# Side-chain preferences of a nanobody directed at an Hpt domain

One arginine of the target, an Hpt domain-containing protein from Magnetococcales, meets all three CDR loops of the starting nanobody. Around it lies a largely helical surface of mixed charged and nonpolar residues. All structures and outcomes here are computed by structure prediction, and real binding may differ.

Target: MSSQGGERCINHEKLHHLRLETGTGFERVLALFLKNLPGRLSALSEAWLGNDRLLLRQTAHKLKGTSATFCADDFSLLCAQLEKSAEEAPAEHIEQLLQQVAAEGEQVRIALHDLLLQTLAER

Starting nanobody: EVQLVESGGGVVQPGGSLRLSCVASRIDLSDYLIAWYRQTPGNQRDWLATIALDGLTAYADSVKGRFTVSRDNAKNTVYLQMNSLRPEDTALYYCRDLDNGYWGQGTLVTVSS

A model of the two together, with the target as the first chain:
């Protein structure tokens, strides 16, 4: 679920720390994340369509970690819910979580892409 | 327990080469963004290079053209090939799983003039 008090899908305090940690490489590391994100999202849908609940759990686990590192806390929480539910939840529940993950993932993609463009324009 | 272990550090003359290895246990490195950092005394860790799941790489300007990150999935290992080493490359080198936040213990590289 979205956090209270904001419509932003990116934690800017964590983003500041990531920028300090990566230094001049921030834009390049961010670009690598953005380039891989669609494939990671597709892997969730493909695991579900293939009836592979373990692969679904493993794939959600990976996205949970990566999205937290790239400062997308709400997206990470949705991935955590999917990870927790993947092996035993009813199909309707999984499908609803997949829709929420896809929607939030797209918002994260847009937000980080816009940030990347702003950062490159300002420097 | 998940562990990242760096190796391959040592003493080398300027202009020399070293290859560092980062071997993981309990996680599959091919699934994650894996990065190399280095640290000199009294300073923060500096990012050097990252390799992505699809094999794409990115480098800090200070090492671009001299360092190459690569991965061998069969060995669950990420490498940092360091060529044309300079005294300023002397540092403790770390690998990091950017997705899960794990750090290795570090391997020391000394480039003596």
């Amino acid at each position: 679920m979205s956090s209270q008090g904001g419509e932003r899908c990116i934690n800017h305090e964590k983003l500041h720390h990531l920028r300090l940690e990566t230094g001049t490489g921030f834009e390049r590391v961010l670009a690598l994340f953005l380039k891989n994100l669609p494939g990671r999202l597709s892997a969730l849908s493909e695991a579900w369509l293939g009836n592979d609940r373990l692969l679904l759990r493993q794939t959600a686990h990976k996205l949970k970690g990566t999205s937290a590192t790239f400062c997308a806390d709400d997206f990470s929480l949705l991935c955590a819910q999917l990870e927790k539910s993947a092996e035993e939840a009813p199909a309707e529940h999984i499908e609803q979580l997949l829709q929420q993950v896809a929607a939030e993932g797209e918002q994260v993609r847009i937000a980080l892409h816009d940030l990347l463009l702003q950062t490159l324009a300002e420097r | 327990e998940v562990q990242l272990v760096e190796s391959g550090g040592g003493v080398v003359q300027p202009g020399g080469s070293l290859r560092l290895s980062c071997v993981a246990s309990r996680i599959d490195l091919s699934d994650y963004l894996i990065a190399w950092y280095r640290q000199t005394p009294g300073n923060q860790r500096d990012w050097l290079a990252t390799i992505a799941l699809d094999g794409l790489t990115a480098y800090a300007d200070s090492v671009k053209g001299r360092f190459t990150v690569s991965r061998d999935n069969a060995k669950n290992t990420v490498y940092l090939q360091m060529n044309s080493l300079r005294p300023e490359d002397t540092a403790l080198y770390y690998c990091r799983d950017l997705d899960n936040g794990y750090w290795g213990q570090g391997t020391l590289v000394t480039v003596s003039s």

Residues are numbered sequentially along each chain, without an antibody numbering scheme. Every substitution is in the nanobody.

## 1. Leu98 to Asn

Leu98, in CDR3, hydrogen-bonds through its backbone to target Thr69. With Asn, the variant is predicted to bind worse than the starting design and has no reliable pose. Asn retains the backbone groups, so the bond alone does not explain the loss.

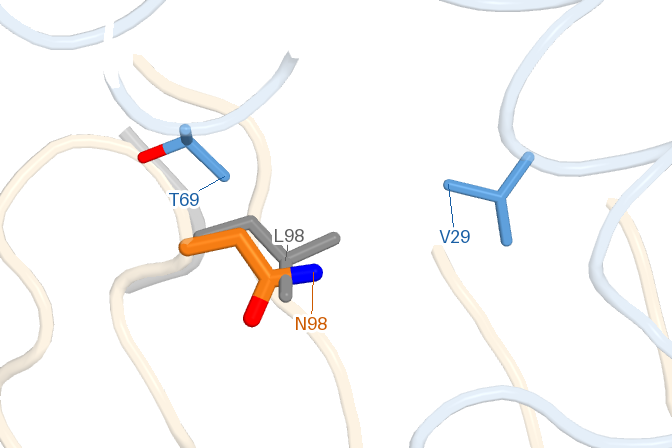
Leu98 to Asn, overlaid on the earlier pose near target Val29 and Thr69, with the old side chain gray, the new one orange and target residues blue. Each close-up shows one of several predicted models, with close polar atoms joined by dashes; the text counts only contacts that most of the models share.

## 2. Asp31 to Ser, Tyr59 to Phe

Asp31, in CDR1, packs and forms a salt bridge with target Lys62, while its backbone bonds to target Arg40. Tyr59, in CDR2, makes a backbone hydrogen bond to target Arg28. The modelled interaction gets weaker, and the pose is uncertain. Ser may be too small to engage the lysine, though either substitution could be responsible.

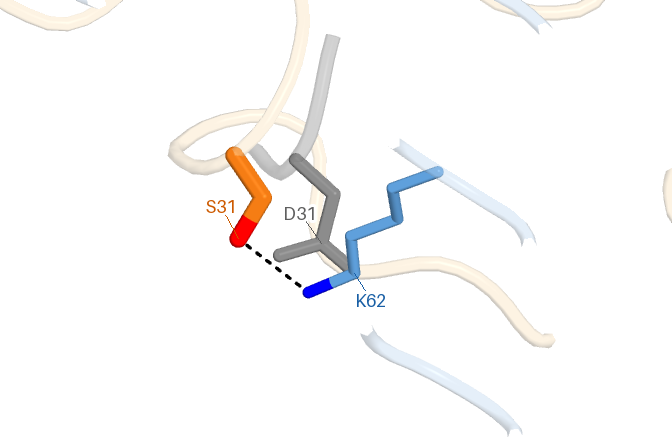
Asp31 to Ser beside target Lys62.

## 3. Thr50 to Tyr

Thr50, in CDR2, rests against target Leu32. The variant is predicted to bind more weakly and cannot be placed with confidence. An aromatic ring may be too large for this space.

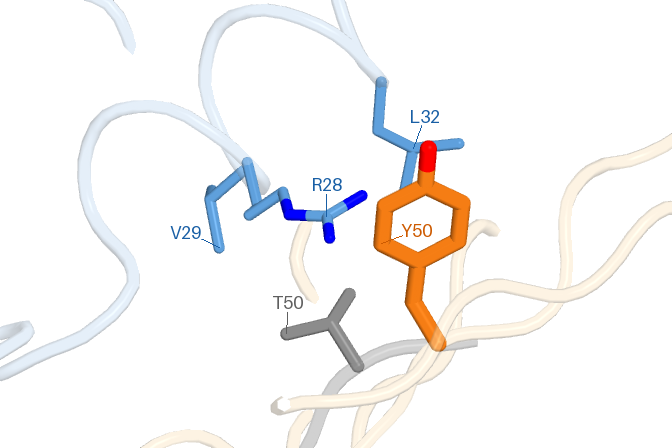
Thr50 to Tyr near target Arg28, Val29 and Leu32.

## 4. Tyr32 to His, Leu33 to Lys

In CDR1, Tyr32 lies against target Lys62 and Leu33 against target Phe70. Predicted binding is far worse, with no dependable pose. A charge facing a nonpolar surface is a plausible cause, but the smaller ring at position 32 may contribute.

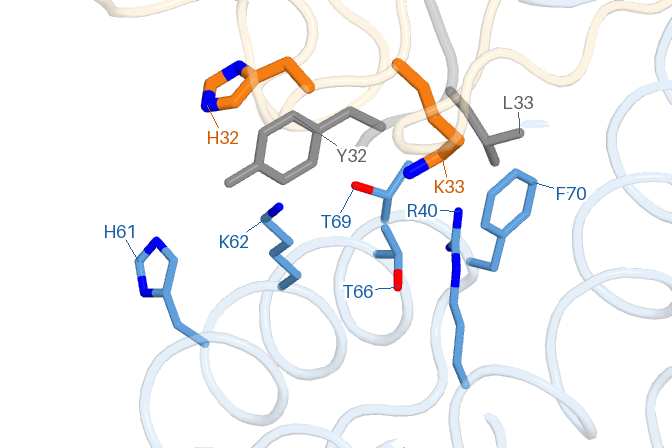
Tyr32 to His and Leu33 to Lys near target Arg40, Lys62 and Phe70.

## 5. Asp54 to Ser, Asn100 to Tyr

Asp54, in CDR2, only grazes target Asn36, and Asn100, in CDR3, lightly brushes target His61, Gly65 and Thr69. The pair weakens the modelled interaction. The pose is unresolved, and such faint original contacts offer little explanation.

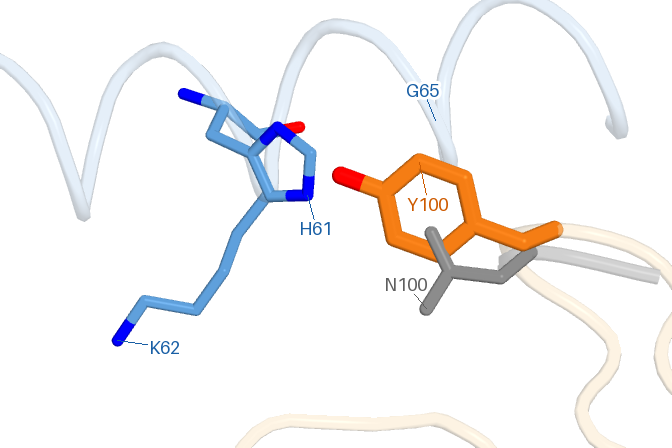
Asn100 to Tyr, overlaid on the earlier pose near target His61, Lys62 and Gly65.

## 6. Asp54 to Met, Asn100 to Tyr

The same two peripheral residues change, now with a flexible, nonpolar side chain near target Asn36. This variant is also predicted to bind worse than the start. It yields no trustworthy pose from which to read a cause.

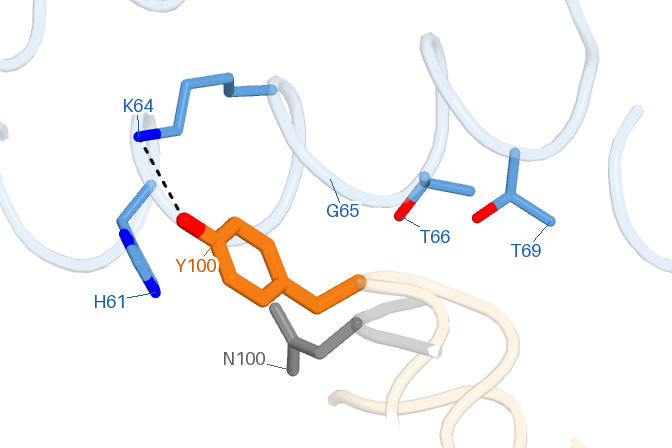
Asn100 to Tyr near target His61, Gly65 and Thr69.

## 7. Asp54 to Thr, Asn100 to Tyr

Here a branched, hydroxyl-bearing residue replaces the Asp beside target Asn36, again together with Tyr100. The modelled interaction gets weaker and the placement remains doubtful. Tyr100 is a reasonable suspect, but all three pairs also remove the acid at position 54.

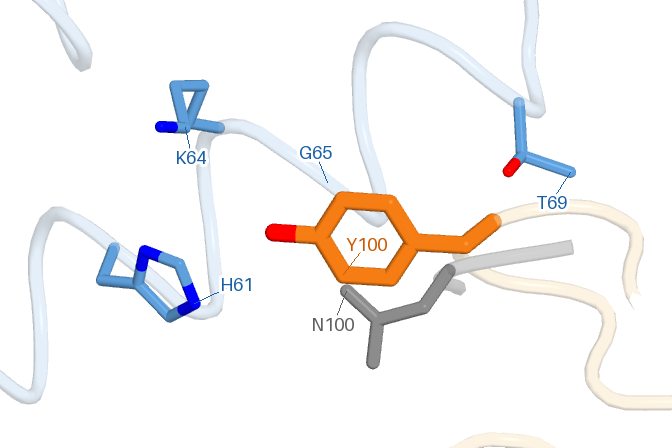
Asn100 to Tyr near target His61, Lys64, Gly65 and Thr69.

## 8. Thr57 to Asn

Thr57, in CDR2, has no consistent contact with the target. The variant is predicted to bind worse and lacks a settled pose. Contacts do not explain this, although an effect on loop shape is possible.

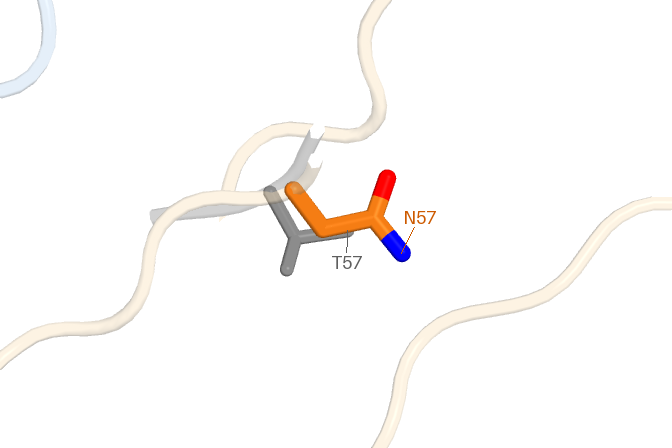
Thr57 to Asn, with no target residue close enough to draw.

## 9. Ala52 to Glu, Tyr59 to Arg

Ala52, in CDR2, packs against target Leu32, and the backbone of Tyr59 bonds to target Arg28. Weaker binding is predicted, without a reliable pose. Glu may crowd the leucine, or the new Arg may be repelled by the target arginine.

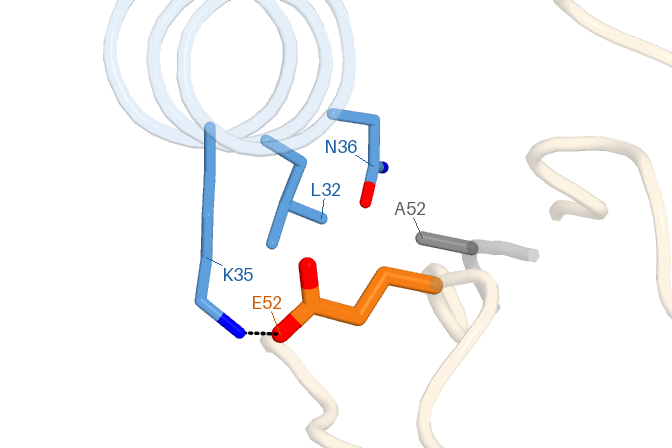
Ala52 to Glu near target Leu32, Lys35 and Asn36.

## 10. Asp31 to Trp, Asp54 to Ser

Asp31 pairs with target Lys62 and bonds to target Arg40, while Asp54 skims target Asn36. The variant is predicted to bind far more tightly and becomes the best design so far, so both substitutions are carried forward.

Trp31 keeps the backbone bond and packs against target Arg40, Ala43, Thr59 and Lys62. Its broad ring probably suits the hydrocarbon stretches of the Arg and Lys side chains. Target Lys62 finds a new salt-bridge partner in nanobody Asp28, and its backbone gains a hydrogen bond from Tyr32. Ser54 bonds to target Asn36 through both backbone and side chain. Elsewhere, nanobody Gln44 gains a bond to the backbone of target Leu20, and Asp99 loses one to target Thr66. This variant alone cannot divide the credit between its substitutions.

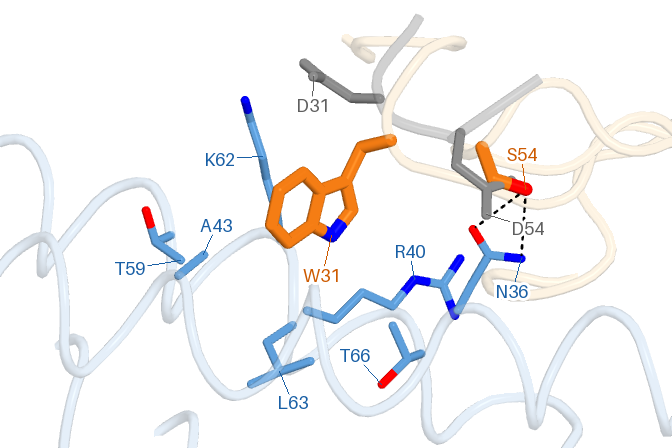
Asp31 to Trp and Asp54 to Ser among target Asn36, Arg40, Ala43, Thr59 and Lys62.

## 11. Tyr32 to Trp, Leu98 to Phe

Tyr32 now packs on target Lys62 and bonds to its backbone, while Leu98 retains its backbone bond to target Thr69. Against the best design so far, the modelled interaction gets much weaker.

The pose shifts, with Trp32 meeting target Phe33, Asn36, Arg40 and Thr66, and Phe98 adding contacts with target Leu18 and Val29. However, Trp31 loses its hold on target Arg40, and the Asp28 salt bridge breaks. The larger rings seem to gain packing by displacing more valuable contacts.

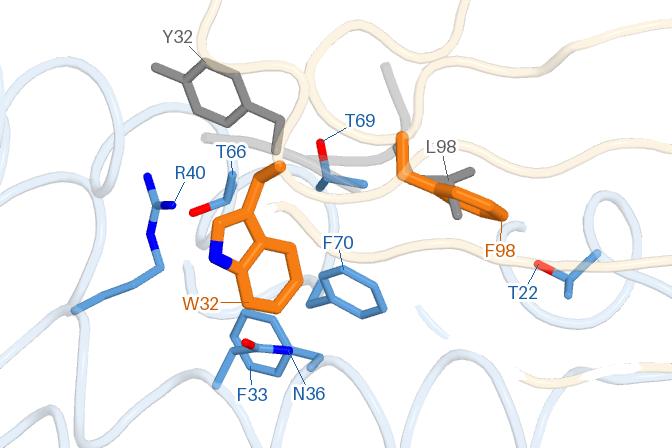
Tyr32 to Trp and Leu98 to Phe near target Phe33, Asn36, Arg40, Thr66 and Thr69.

## 12. Trp31 to Val, Leu33 to Arg

Trp31 spans target Arg40, Ala43, Thr59 and Lys62, and Leu33 now sits against target Leu32 and Phe33. This variant is predicted to bind far worse. The nanobody adopts a different pose, with Val31 making no lasting contact and Arg33 meeting target Trp48 and Asn51, close to the like charge of target Arg53. Losing the ring and charging a nonpolar contact could each disfavor the original site.

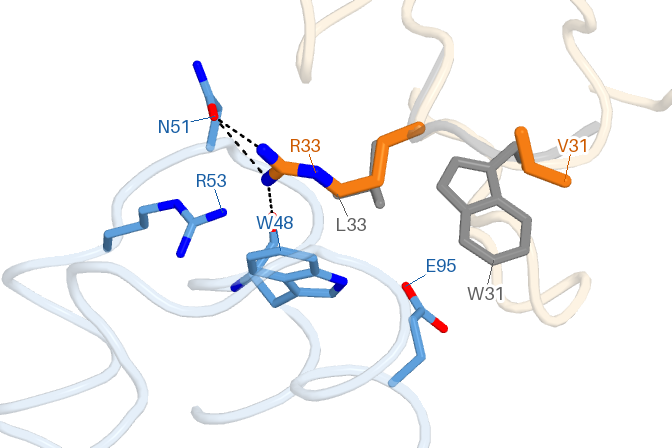
Trp31 to Val and Leu33 to Arg, with the old binder overlaid on the new pose near target Trp48, Asn51 and Arg53.

## 13. Thr50 to Val

Thr50 packs against target Leu32, and Val exchanges its hydroxyl for a methyl group. The modelled interaction gets weaker. Val50 makes only glancing contact with target Val29 and Leu32, and the Gln44 bond is lost, although nanobody Leu56 now reaches target Leu32. Since Tyr also fares worse here, both the small size and the hydroxyl of Thr may matter.

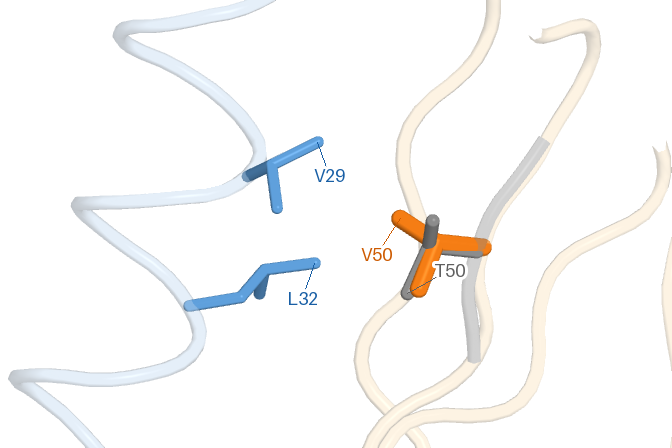
Thr50 to Val beside target Val29 and Leu32.

## 14. Ser54 to Asp

Ser54 hydrogen-bonds to target Asn36, and this substitution restores the starting residue. The variant is predicted to bind better and becomes the best design so far. Asp54 keeps the hydrogen bonds, packs against the asparagine and adds a salt bridge to target Lys35, which probably explains the gain. Only Trp31 now differs from the start, so the large earlier improvement can be assigned to it.

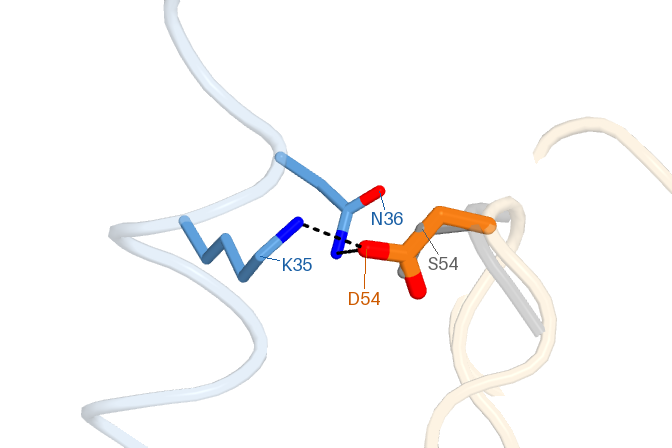
Ser54 to Asp beside target Lys35 and Asn36.

## 15. Tyr59 to His

Tyr59 contacts target Arg28 through its backbone. Predicted binding is essentially unchanged, and Tyr is retained. His59 makes the same bond, which suggests that the exact ring matters little.

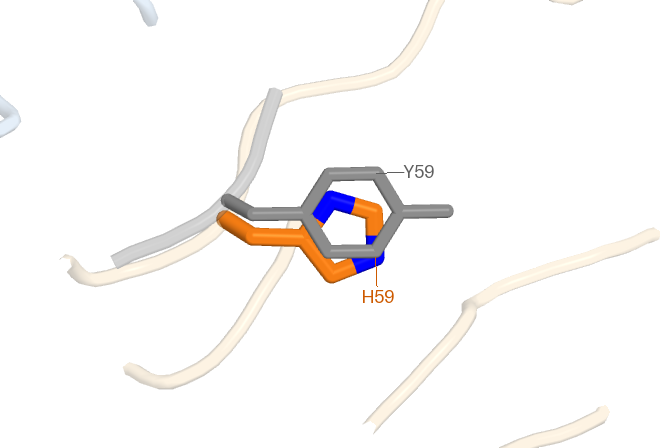
Tyr59 to His, with no target residue close enough to draw.

## 16. Leu33 to Gln, Leu53 to His

Leu33 packs against target Leu32 and Phe33, and Leu53, in CDR2, against target Asn36 and Arg40. Together the substitutions make the modelled interaction much weaker. Gln33 bonds to the backbone of target Val29 but leaves target Phe33, and His53 no longer reaches target Arg40. Asp54 also loses its salt bridge and hydrogen bonds. The two leucines may therefore help to position their loops, though their roles are not separated.

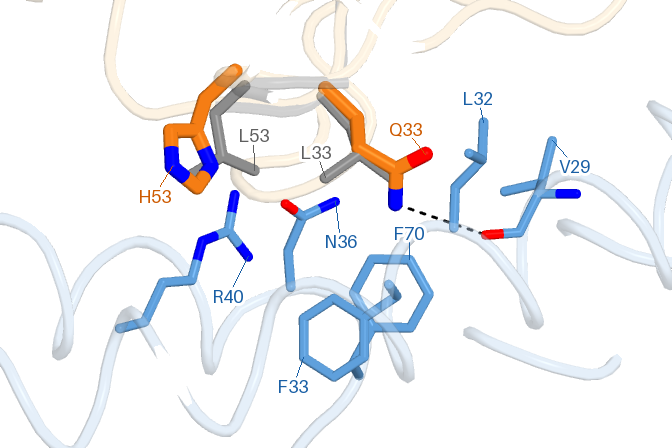
Leu33 to Gln and Leu53 to His near target Val29, Leu32, Phe33, Asn36 and Arg40.

## 17. Leu53 to His, Leu98 to Gly

Leu53 lies against target Asn36 and Arg40, while Leu98 bonds to target Thr69. The variant is predicted to bind far more weakly, and no clear pose emerges. His may pack less well, and Gly may loosen CDR3.

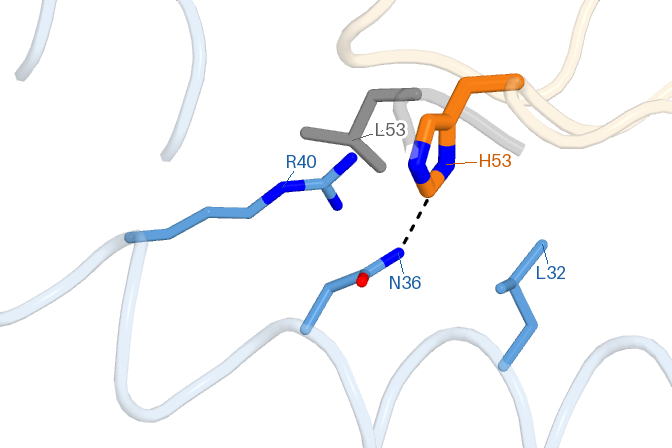
Leu53 to His near target Leu32, Asn36 and Arg40.

## 18. Tyr32 to His, Leu98 to Tyr

Tyr32 packs and hydrogen-bonds at target Lys62, and Leu98 bonds to target Thr69. Much worse binding is predicted. His32 keeps the packing but loses its hydrogen bond, while Tyr98 keeps its bond and adds contact with target Val29. The Asp28 salt bridge disappears, Trp31 leaves target Thr59 and Leu33 leaves target Leu32, suggesting that one or both substitutions unsettle CDR1.

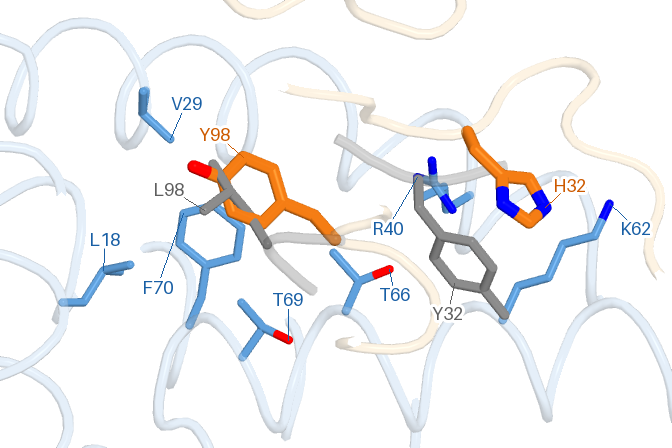
Tyr32 to His and Leu98 to Tyr near target Val29, Lys62 and Thr69.

## What the target asks of a binder

The best design overall is variant 14, which differs from the start only by Asp31 to Trp and is predicted to bind far more tightly.

Final nanobody: EVQLVESGGGVVQPGGSLRLSCVASRIDLSWYLIAWYRQTPGNQRDWLATIALDGLTAYADSVKGRFTVSRDNAKNTVYLQMNSLRPEDTALYYCRDLDNGYWGQGTLVTVSS

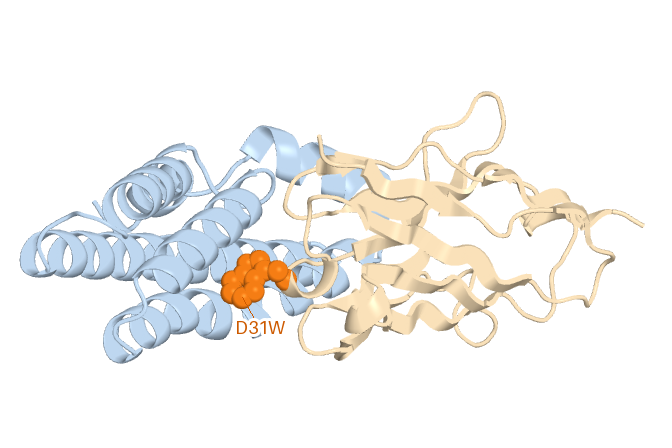
The final complex, with the target pale blue, the nanobody pale orange and the changed side chain as orange spheres.

The predictions favor a large aromatic side chain at nanobody position 31, lying across target Arg40, Thr59 and Lys62, with Tyr32 bonding to the backbone of that lysine. They also favor an acid at position 54, facing target Lys35 and Asn36. Further salt bridges, not tested by substitution, join nanobody Asp28, Asp61, Arg96 and Asp99 to target Lys62, Arg28, Glu21 and Arg40, respectively. Framework residues Tyr37 and Trp47, also untested, cover the stretch around target Glu21 to Val29.

Near target Leu32 and Phe33, the predictions favor keeping nanobody Leu33, Thr50 and Ala52, along with Leu53 against target Arg40 and Leu98 in CDR3. Position 59 tolerates His. Changes to avoid include polar or charged residues at position 33, other rings at 32, Tyr or Val at 50, Asn at 57, aromatic or smaller residues at 98, His at 53 and Tyr at 100. Most of these warnings come from paired substitutions, so they are less certain for any one position.